Side-chain swaps in a minibinder against a SnoaL-like protein

The binder covers one face of the N-terminal helix of a SnoaL-like domain-containing protein from Actinomycetes, along with the start of the chain and the edge of a neighboring strand. The surface is largely hydrophobic, bordered by polar and charged groups.

Target sequence: MSLTYQQQYVLDGLAGRAAILNLDARHNRLYSDGDLVGWITTFRHSGATYVRSGESFNDLRTAFDGGGGLRLVTVDHEIVVDGVDATQKCVALLLRDNQLQASGTFTDRLVYERGGWYFTSRALEWDHATRESALSV

Starting binder, 85 residues: GTLRVQLDLEVVRQAASRLGLKPPDDFGDDDYQEIRNILVEGGYPFLQEDEDGNPWIVIANEEQAQQLFEAIQRAFEEVKRRKGQ

The two are predicted to dock like this:
Amino acid sequence: MSLTYQQQYVLDGLAGRAAILNLDARHNRLYSDGDLVGWITTFRHSGATYVRSGESFNDLRTAFDGGGGLRLVTVDHEIVVDGVDATQKCVALLLRDNQLQASGTFTDRLVYERGGWYFTSRALEWDHATRESALSV
Amino acid sequence: GTLRVQLDLEVVRQAASRLGLKPPDDFGDDDYQEIRNILVEGGYPFLQEDEDGNPWIVIANEEQAQQLFEAIQRAFEEVKRRKGQ
Repeated sequence: MSLTYQQQYVLDGLAGRAAILNLDARHNRLYSDGDLVGWITTFRHSGATYVRSGESFNDLRTAFDGGGGLRLVTVDHEIVVDGVDATQKCVALLLRDNQLQASGTFTDRLVYERGGWYFTSRALEWDHATRESALSV
Repeated sequence: GTLRVQLDLEVVRQAASRLGLKPPDDFGDDDYQEIRNILVEGGYPFLQEDEDGNPWIVIANEEQAQQLFEAIQRAFEEVKRRKGQ
């Protein structure tokens, strides 16, 4: 049994979404674990950019601010797959000791290459912070 | 392998769009929610629940994919019919 072109197109979109959600989970785990080296592997090998609350980072090693008891969670992922490219928007939540420290939005671009999806850019804008947040909002 | 995707409004909307289904001008989130409800309530039988009770579509092979696409199409047309009443 074989799928039509249109049906394969639907499956490619679903598969891309599933793979990108797994990438999100891996990114968030590595951030929360304080694993800089692992965290960098969720981004494209070269040319990836990171923006946090208006500050741009062209060197991901200097952008990394994970670990330290922080837990990053993302929800409400809006993912659009277009061939080997994708865009994402999602809600970001940052917790410490199960207490919300900040909430905001990721706006992302991704590429499929070498058998996997990678972020080419992530822009994080913190919209809300609690009384104990050390983050600039 | 087996593809697993959480069945939410965005998945329903994007699958319908890629199937070439044309929503009436007055289709909104409530209509896509109703489509999702039809799928959950038996329209597509290969669902799994996660620990929070959220439904996930499971596609283990091309036959299940065909059944999913037919179920989405049927649910879409049913919601159009209901909305026209």

All structures and outcomes here are computed predictions, untested by experiment. Each candidate carries one swap in the binder and is compared with the template, meaning the best design up to that point.

1. The candidate has isoleucine in place of Leu3, which sits on the binder's first strand against the target's Leu14 and Ala15. With this swap, predicted binding holds steady, and the template stays. Isoleucine keeps those contacts and reaches the target's Leu11, as does the binder's Ile59. One branched hydrocarbon seems to serve about as well as the other.

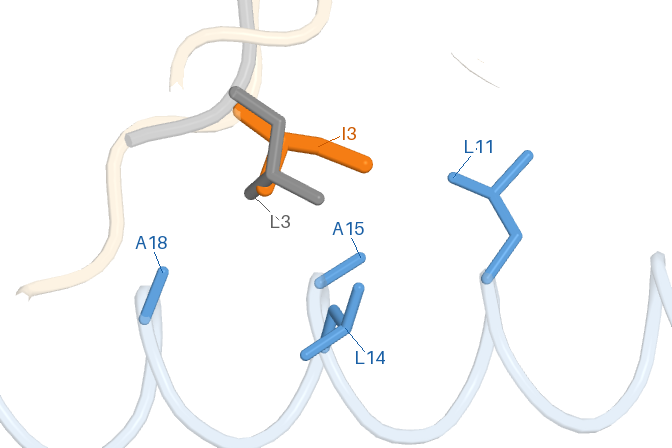
Isoleucine (orange) in place of Leu3 (gray), with the target's Leu11, Leu14, Ala15 and Ala18 in blue. The close-ups each come from a single predicted structure, whose polar contacts are dashed; the discussion ignores those that don't recur across predictions.

2. Next is leucine in place of Phe69, a third-helix residue lying against the target's Gln7, Val10 and Leu11. Evaluated by the model, the swap neither helps nor hurts binding, so phenylalanine remains. Leucine loses the target's Leu11, while the binder's Glu10 gains contact with the target's Arg17. A smaller hydrophobe apparently covers enough of this patch.

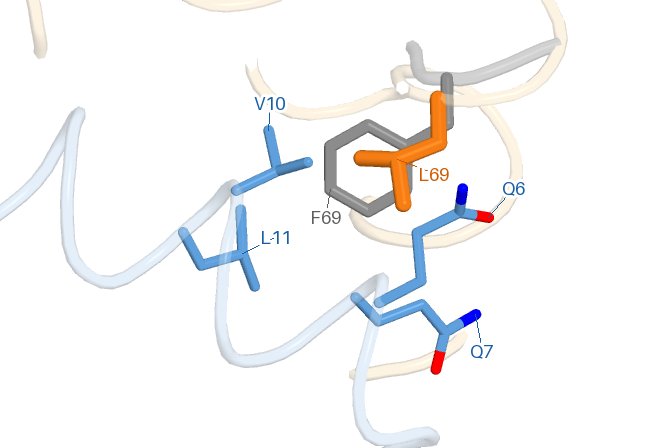
Leucine in place of Phe69, near the target's Gln7, Val10 and Leu11.

3. This candidate puts tryptophan in place of Ala15, which grazes the target's Val10 from the binder's first helix. Per the model, it probably lowers affinity, and it is dropped. The complex can no longer be modelled reliably, so there are no new contacts to read. A plausible cause is too little room for the indole ring.

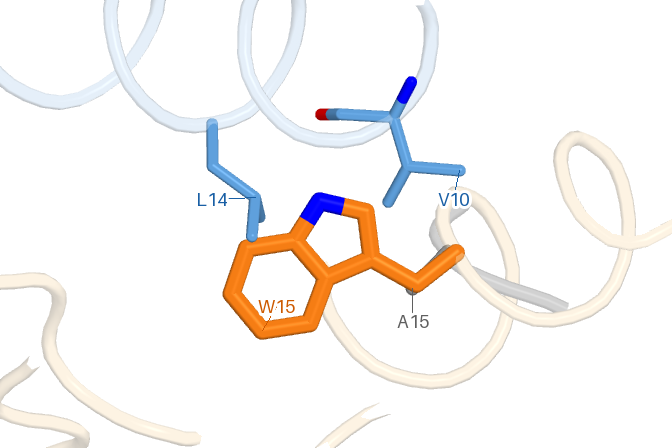
Tryptophan in place of Ala15, overlaid on the template's pose by the target's Val10 and Leu14.

4. Here tyrosine goes in place of Val11, a first-helix residue resting against the target's Arg17. With tyrosine, predicted binding weakens, and valine stays. The model finds no dependable binding arrangement. Aromatic rings can stack on arginine, but this one may be too bulky for a space that suits valine.

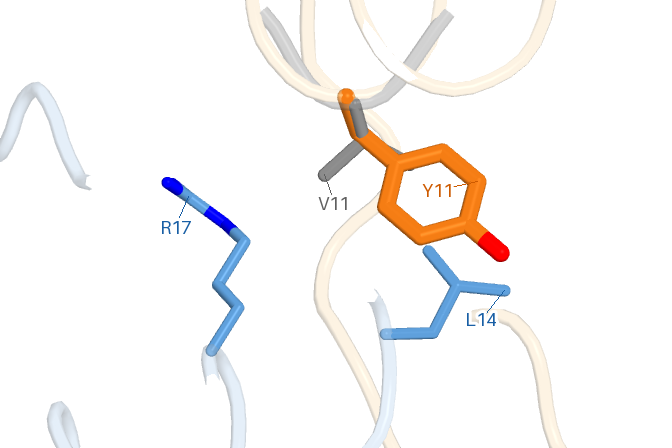
Tyrosine in place of Val11, overlaid on the template's pose by the target's Leu14 and Arg17.

5. The swap is glutamine in place of Arg18. From the first helix, this arginine hydrogen bonds to the backbone of the target's Tyr9 and Val81 and lies along Tyr9 and Val10, while its own backbone bonds to the target's Gln6. The evaluation predicts that the swap hurts binding, so arginine is kept. The variant's placement is uncertain. Glutamine is shorter and has fewer hydrogen-bond donors, so it likely cannot bridge the target's helix and strand.

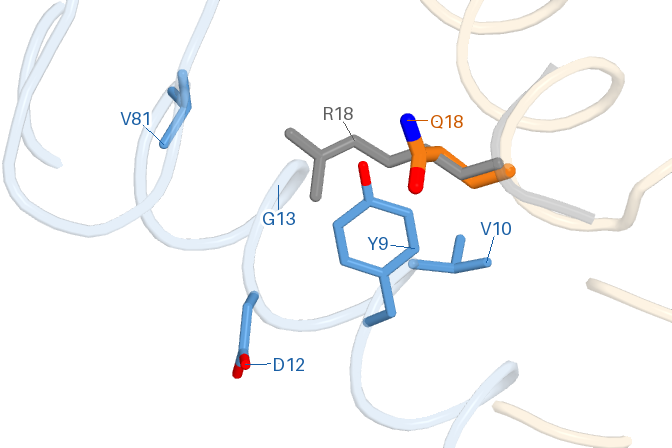
Glutamine in place of Arg18, overlaid on the template's pose by the target's Tyr9, Val10 and Val81.

6. Now methionine goes in place of Gln14, which hydrogen bonds from the first helix to the backbone of the target's Ile79. Per the model, this probably boosts affinity by a large margin, and the candidate becomes the template. The hydrogen bond is gone, and methionine settles against the target's Gly13 and Leu14. Glycine has no side chain, leaving a hollow on the helix, and filling it with a flexible nonpolar group is likely worth more than the lost bond.

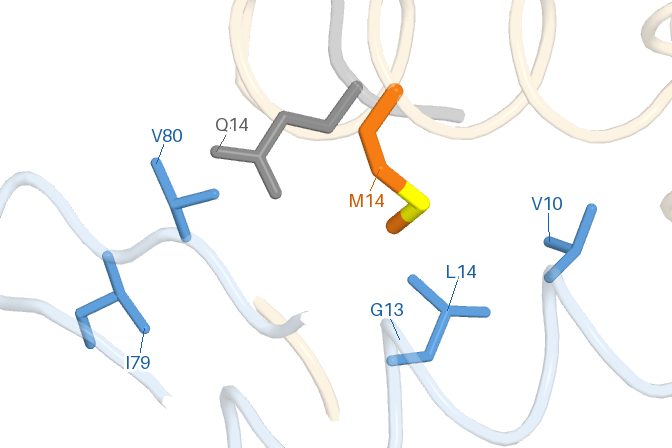
Methionine in place of Gln14, with the target's Gly13, Leu14 and Ile79.

7. The candidate has asparagine in place of Val5, a first-strand residue touching the target's Leu14. With asparagine, computed binding is about the same, so valine stays. The new residue keeps that contact and hydrogen bonds to the target's Arg17 and Leu14 backbone, while the binder's Leu3 picks up the target's Leu11. The bonds may only repay the cost of stripping water from the amide.

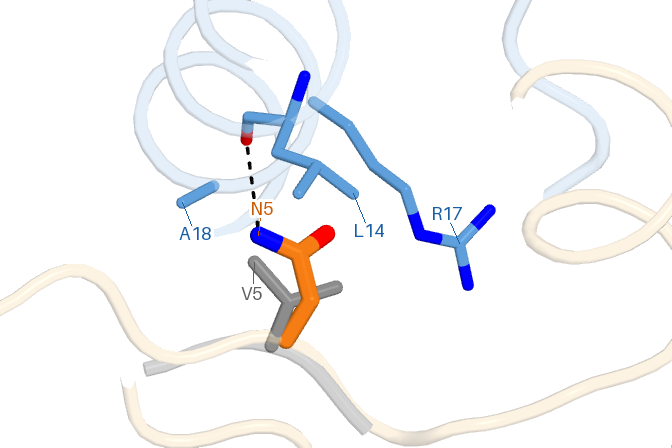
Asparagine in place of Val5, near the target's Leu14, Arg17 and Ala18.

8. Next comes serine in place of Ala15, the first-helix residue that skims the target's Val10. In the model's evaluation, this neither helps nor hurts binding, and it is not carried forward. Serine lightly brushes the target's Val10 and Leu14. Taken with the tryptophan result, this suggests that small size matters more here than polarity.

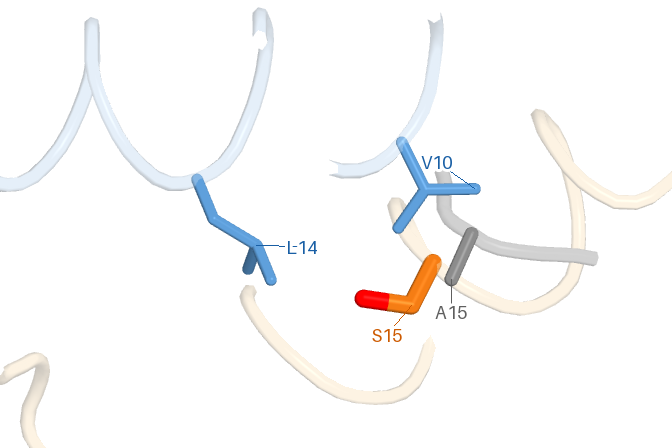
Serine in place of Ala15, beside the target's Val10 and Leu14.

9. This one has phenylalanine in place of Leu68, a third-helix residue that only just reaches the target's Leu14. Per the model, it probably raises affinity, and it joins Met14 in the template. The ring makes only glancing contact with the target's Val10 and Leu14, and the binder's Ala65 loses touch with the target's Leu11, so the contacts do not explain the gain. The ring may fill out the binder's core just behind the interface.

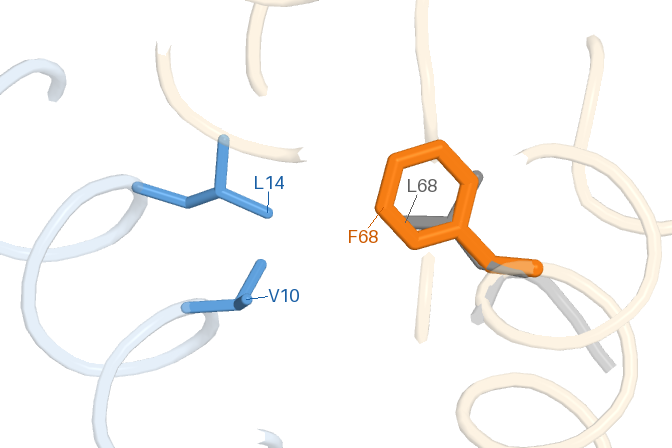
Phenylalanine in place of Leu68, with the target's Val10 and Leu14.

10. The swap is tyrosine in place of Phe68, whose ring lies at the fringe of the target's Val10 and Leu14. With tyrosine, predicted binding weakens sharply, and phenylalanine stays. Only the faint Leu14 contact survives, and the binder's Glu10 loses both its salt bridge to the target's Arg17 and its contact with Glu78. Since leucine and phenylalanine are both accommodated, the added hydroxyl may be crowded or stranded in nonpolar surroundings, shifting the interface.

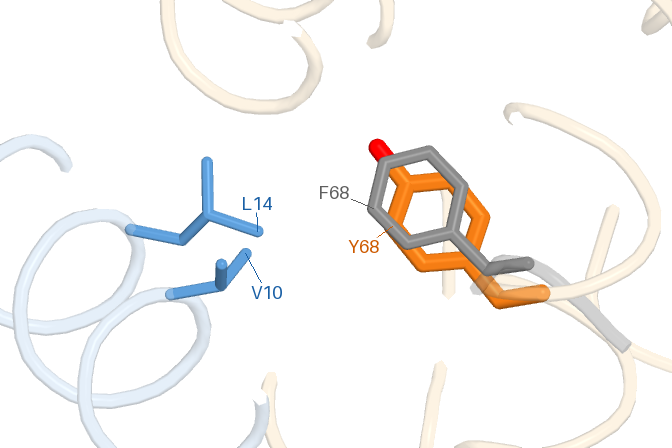
Tyrosine in place of Phe68, with the target's Val10 and Leu14.

11. Here glutamine goes in place of Glu10, which in the template's first helix forms a salt bridge with the target's Arg17 and lies against its Glu78. On evaluation, the swap is predicted to help binding, and it enters the template. Glutamine hydrogen bonds to the target's Arg17 and His77 backbone while staying against Glu78. The neutral amide likely removes repulsion between neighboring acids, and it can donate a hydrogen bond, which a carboxylate cannot.

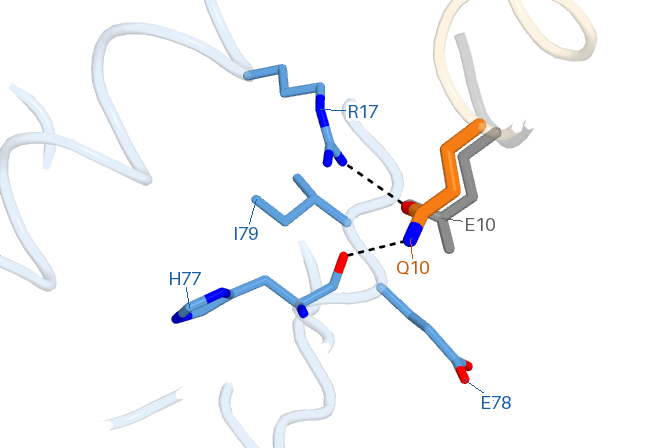
Glutamine in place of Glu10, among the target's Arg17, His77 and Glu78.

12. The candidate has glutamine in place of Leu3, the strand residue covering the target's Leu14 and Ala15. Per the model, affinity probably falls, so leucine is retained. Glutamine touches the target's Ala15 but no longer its Leu14. Given that isoleucine was tolerated, the position seems to need a nonpolar side chain that reaches this leucine.

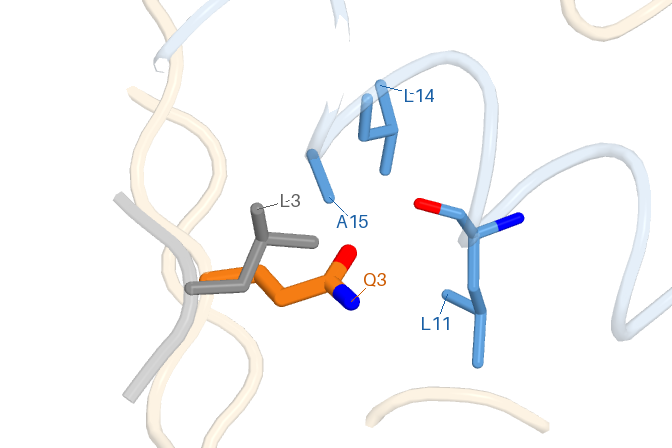
Glutamine in place of Leu3, near the target's Leu11, Leu14 and Ala15.

13. Now methionine goes in place of Phe69, the third-helix ring over the target's Gln7, Val10 and Leu11. With methionine, modelled binding weakens, and the template is unchanged. Those contacts persist, but others shift. The binder's Leu19 and Gln66 let go of the target's Gln7, its Arg18 gains the target's Gln6 and Gly13, and its Phe68 presses closer to the target's Leu14. Leucine was tolerated on an earlier template, so losing the ring is not a sufficient explanation; methionine's flexibility may hold the region less firmly.

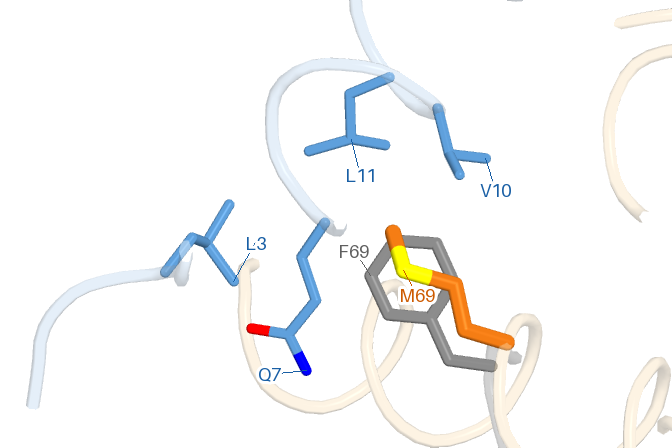
Methionine in place of Phe69, with the target's Gln7, Val10 and Leu11.

14. This candidate has lysine in place of Arg4, a first-strand residue in marginal contact with the target's Ala18. Evaluated computationally, the swap makes no real difference to binding, and arginine stays. Lysine is just as peripheral and keeps the positive charge, which likely explains why little changes.

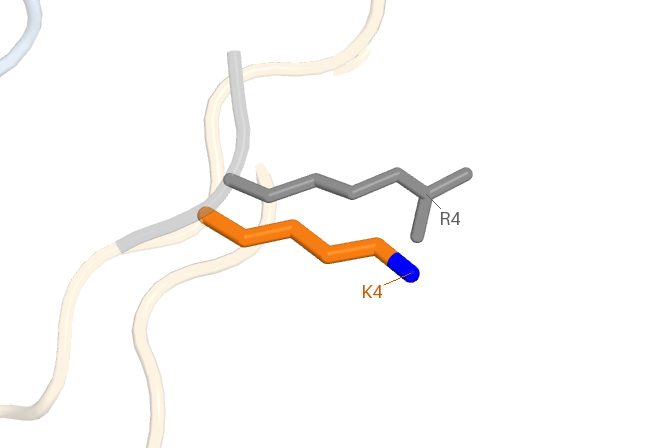
Lysine in place of Arg4, with no target residue near enough to be drawn.

15. The swap is proline in place of Ala65, which in the current template's third helix rests against the target's Leu11. Per the model, proline probably reduces affinity, and it is set aside. The Leu11 contact remains, so the cause may lie within the binder: proline lacks the backbone NH that a helix uses for hydrogen bonding and can distort it.

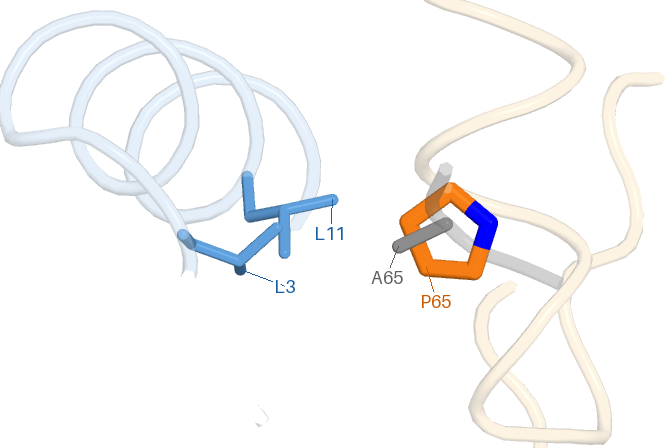
Proline in place of Ala65, near the target's Leu3 and Leu11.

16. Here aspartate goes in place of Gln66, a third-helix residue hydrogen bonded to the target's Gln7. With aspartate, predicted binding weakens, so glutamine stays. The bond disappears, leaving only slight contact with the target's Met1, Leu3 and Gln7. Aspartate is probably too short to make it, and brings a charge with no evident partner.

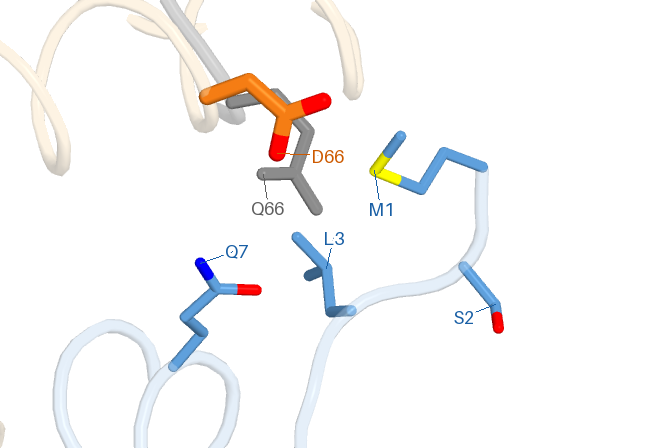
Aspartate in place of Gln66, near the target's Met1, Leu3 and Gln7.

The best design overall is candidate 11, carrying methionine in place of Gln14, phenylalanine in place of Leu68 and glutamine in place of Glu10. It is predicted to bind far better than the starting design, with a confidently modelled interface.

Final binder: GTLRVQLDLQVVRMAASRLGLKPPDDFGDDDYQEIRNILVEGGYPFLQEDEDGNPWIVIANEEQAQQFFEAIQRAFEEVKRRKGQ

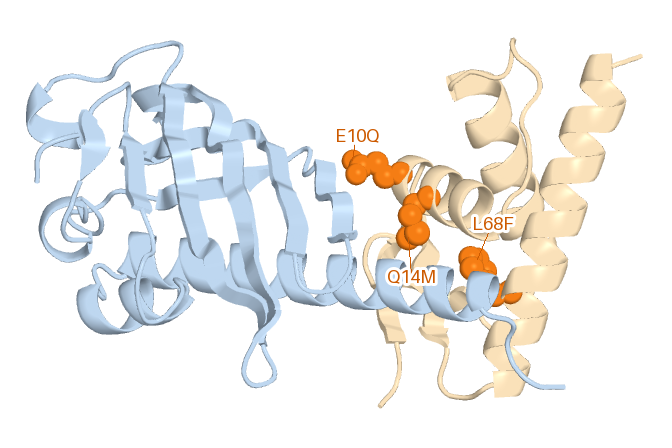
The whole final complex, with the target in pale blue, the binder in pale orange and the side chains that differ from the start as orange spheres.

The predictions favor nonpolar cover along the target's helix from Val10 to Ala15. On the binder, that means methionine at 14 over the target's Gly13 and Leu14, leucine or isoleucine at 3, and phenylalanine at 69, where leucine also served in the starting design. Phenylalanine is preferred at 68, just behind the contact surface.

Around that patch, they favor polar side chains with the right reach and charge: the binder's Arg18 bridging the target's Tyr9 and Val81 backbones, neutral Gln10 between the target's Arg17 and Glu78, and Gln66 meeting the target's Gln7. The binder's Asp8 keeps a salt bridge to the target's Arg17, though it was never varied. Binder positions 4 and 5 show some latitude, and 15 accepts alanine or serine.

They disfavor large aromatics at binder positions 11 and 15, shorter replacements at 18 and 66, glutamine at 3, proline at 65, methionine at 69 and, markedly, tyrosine at 68.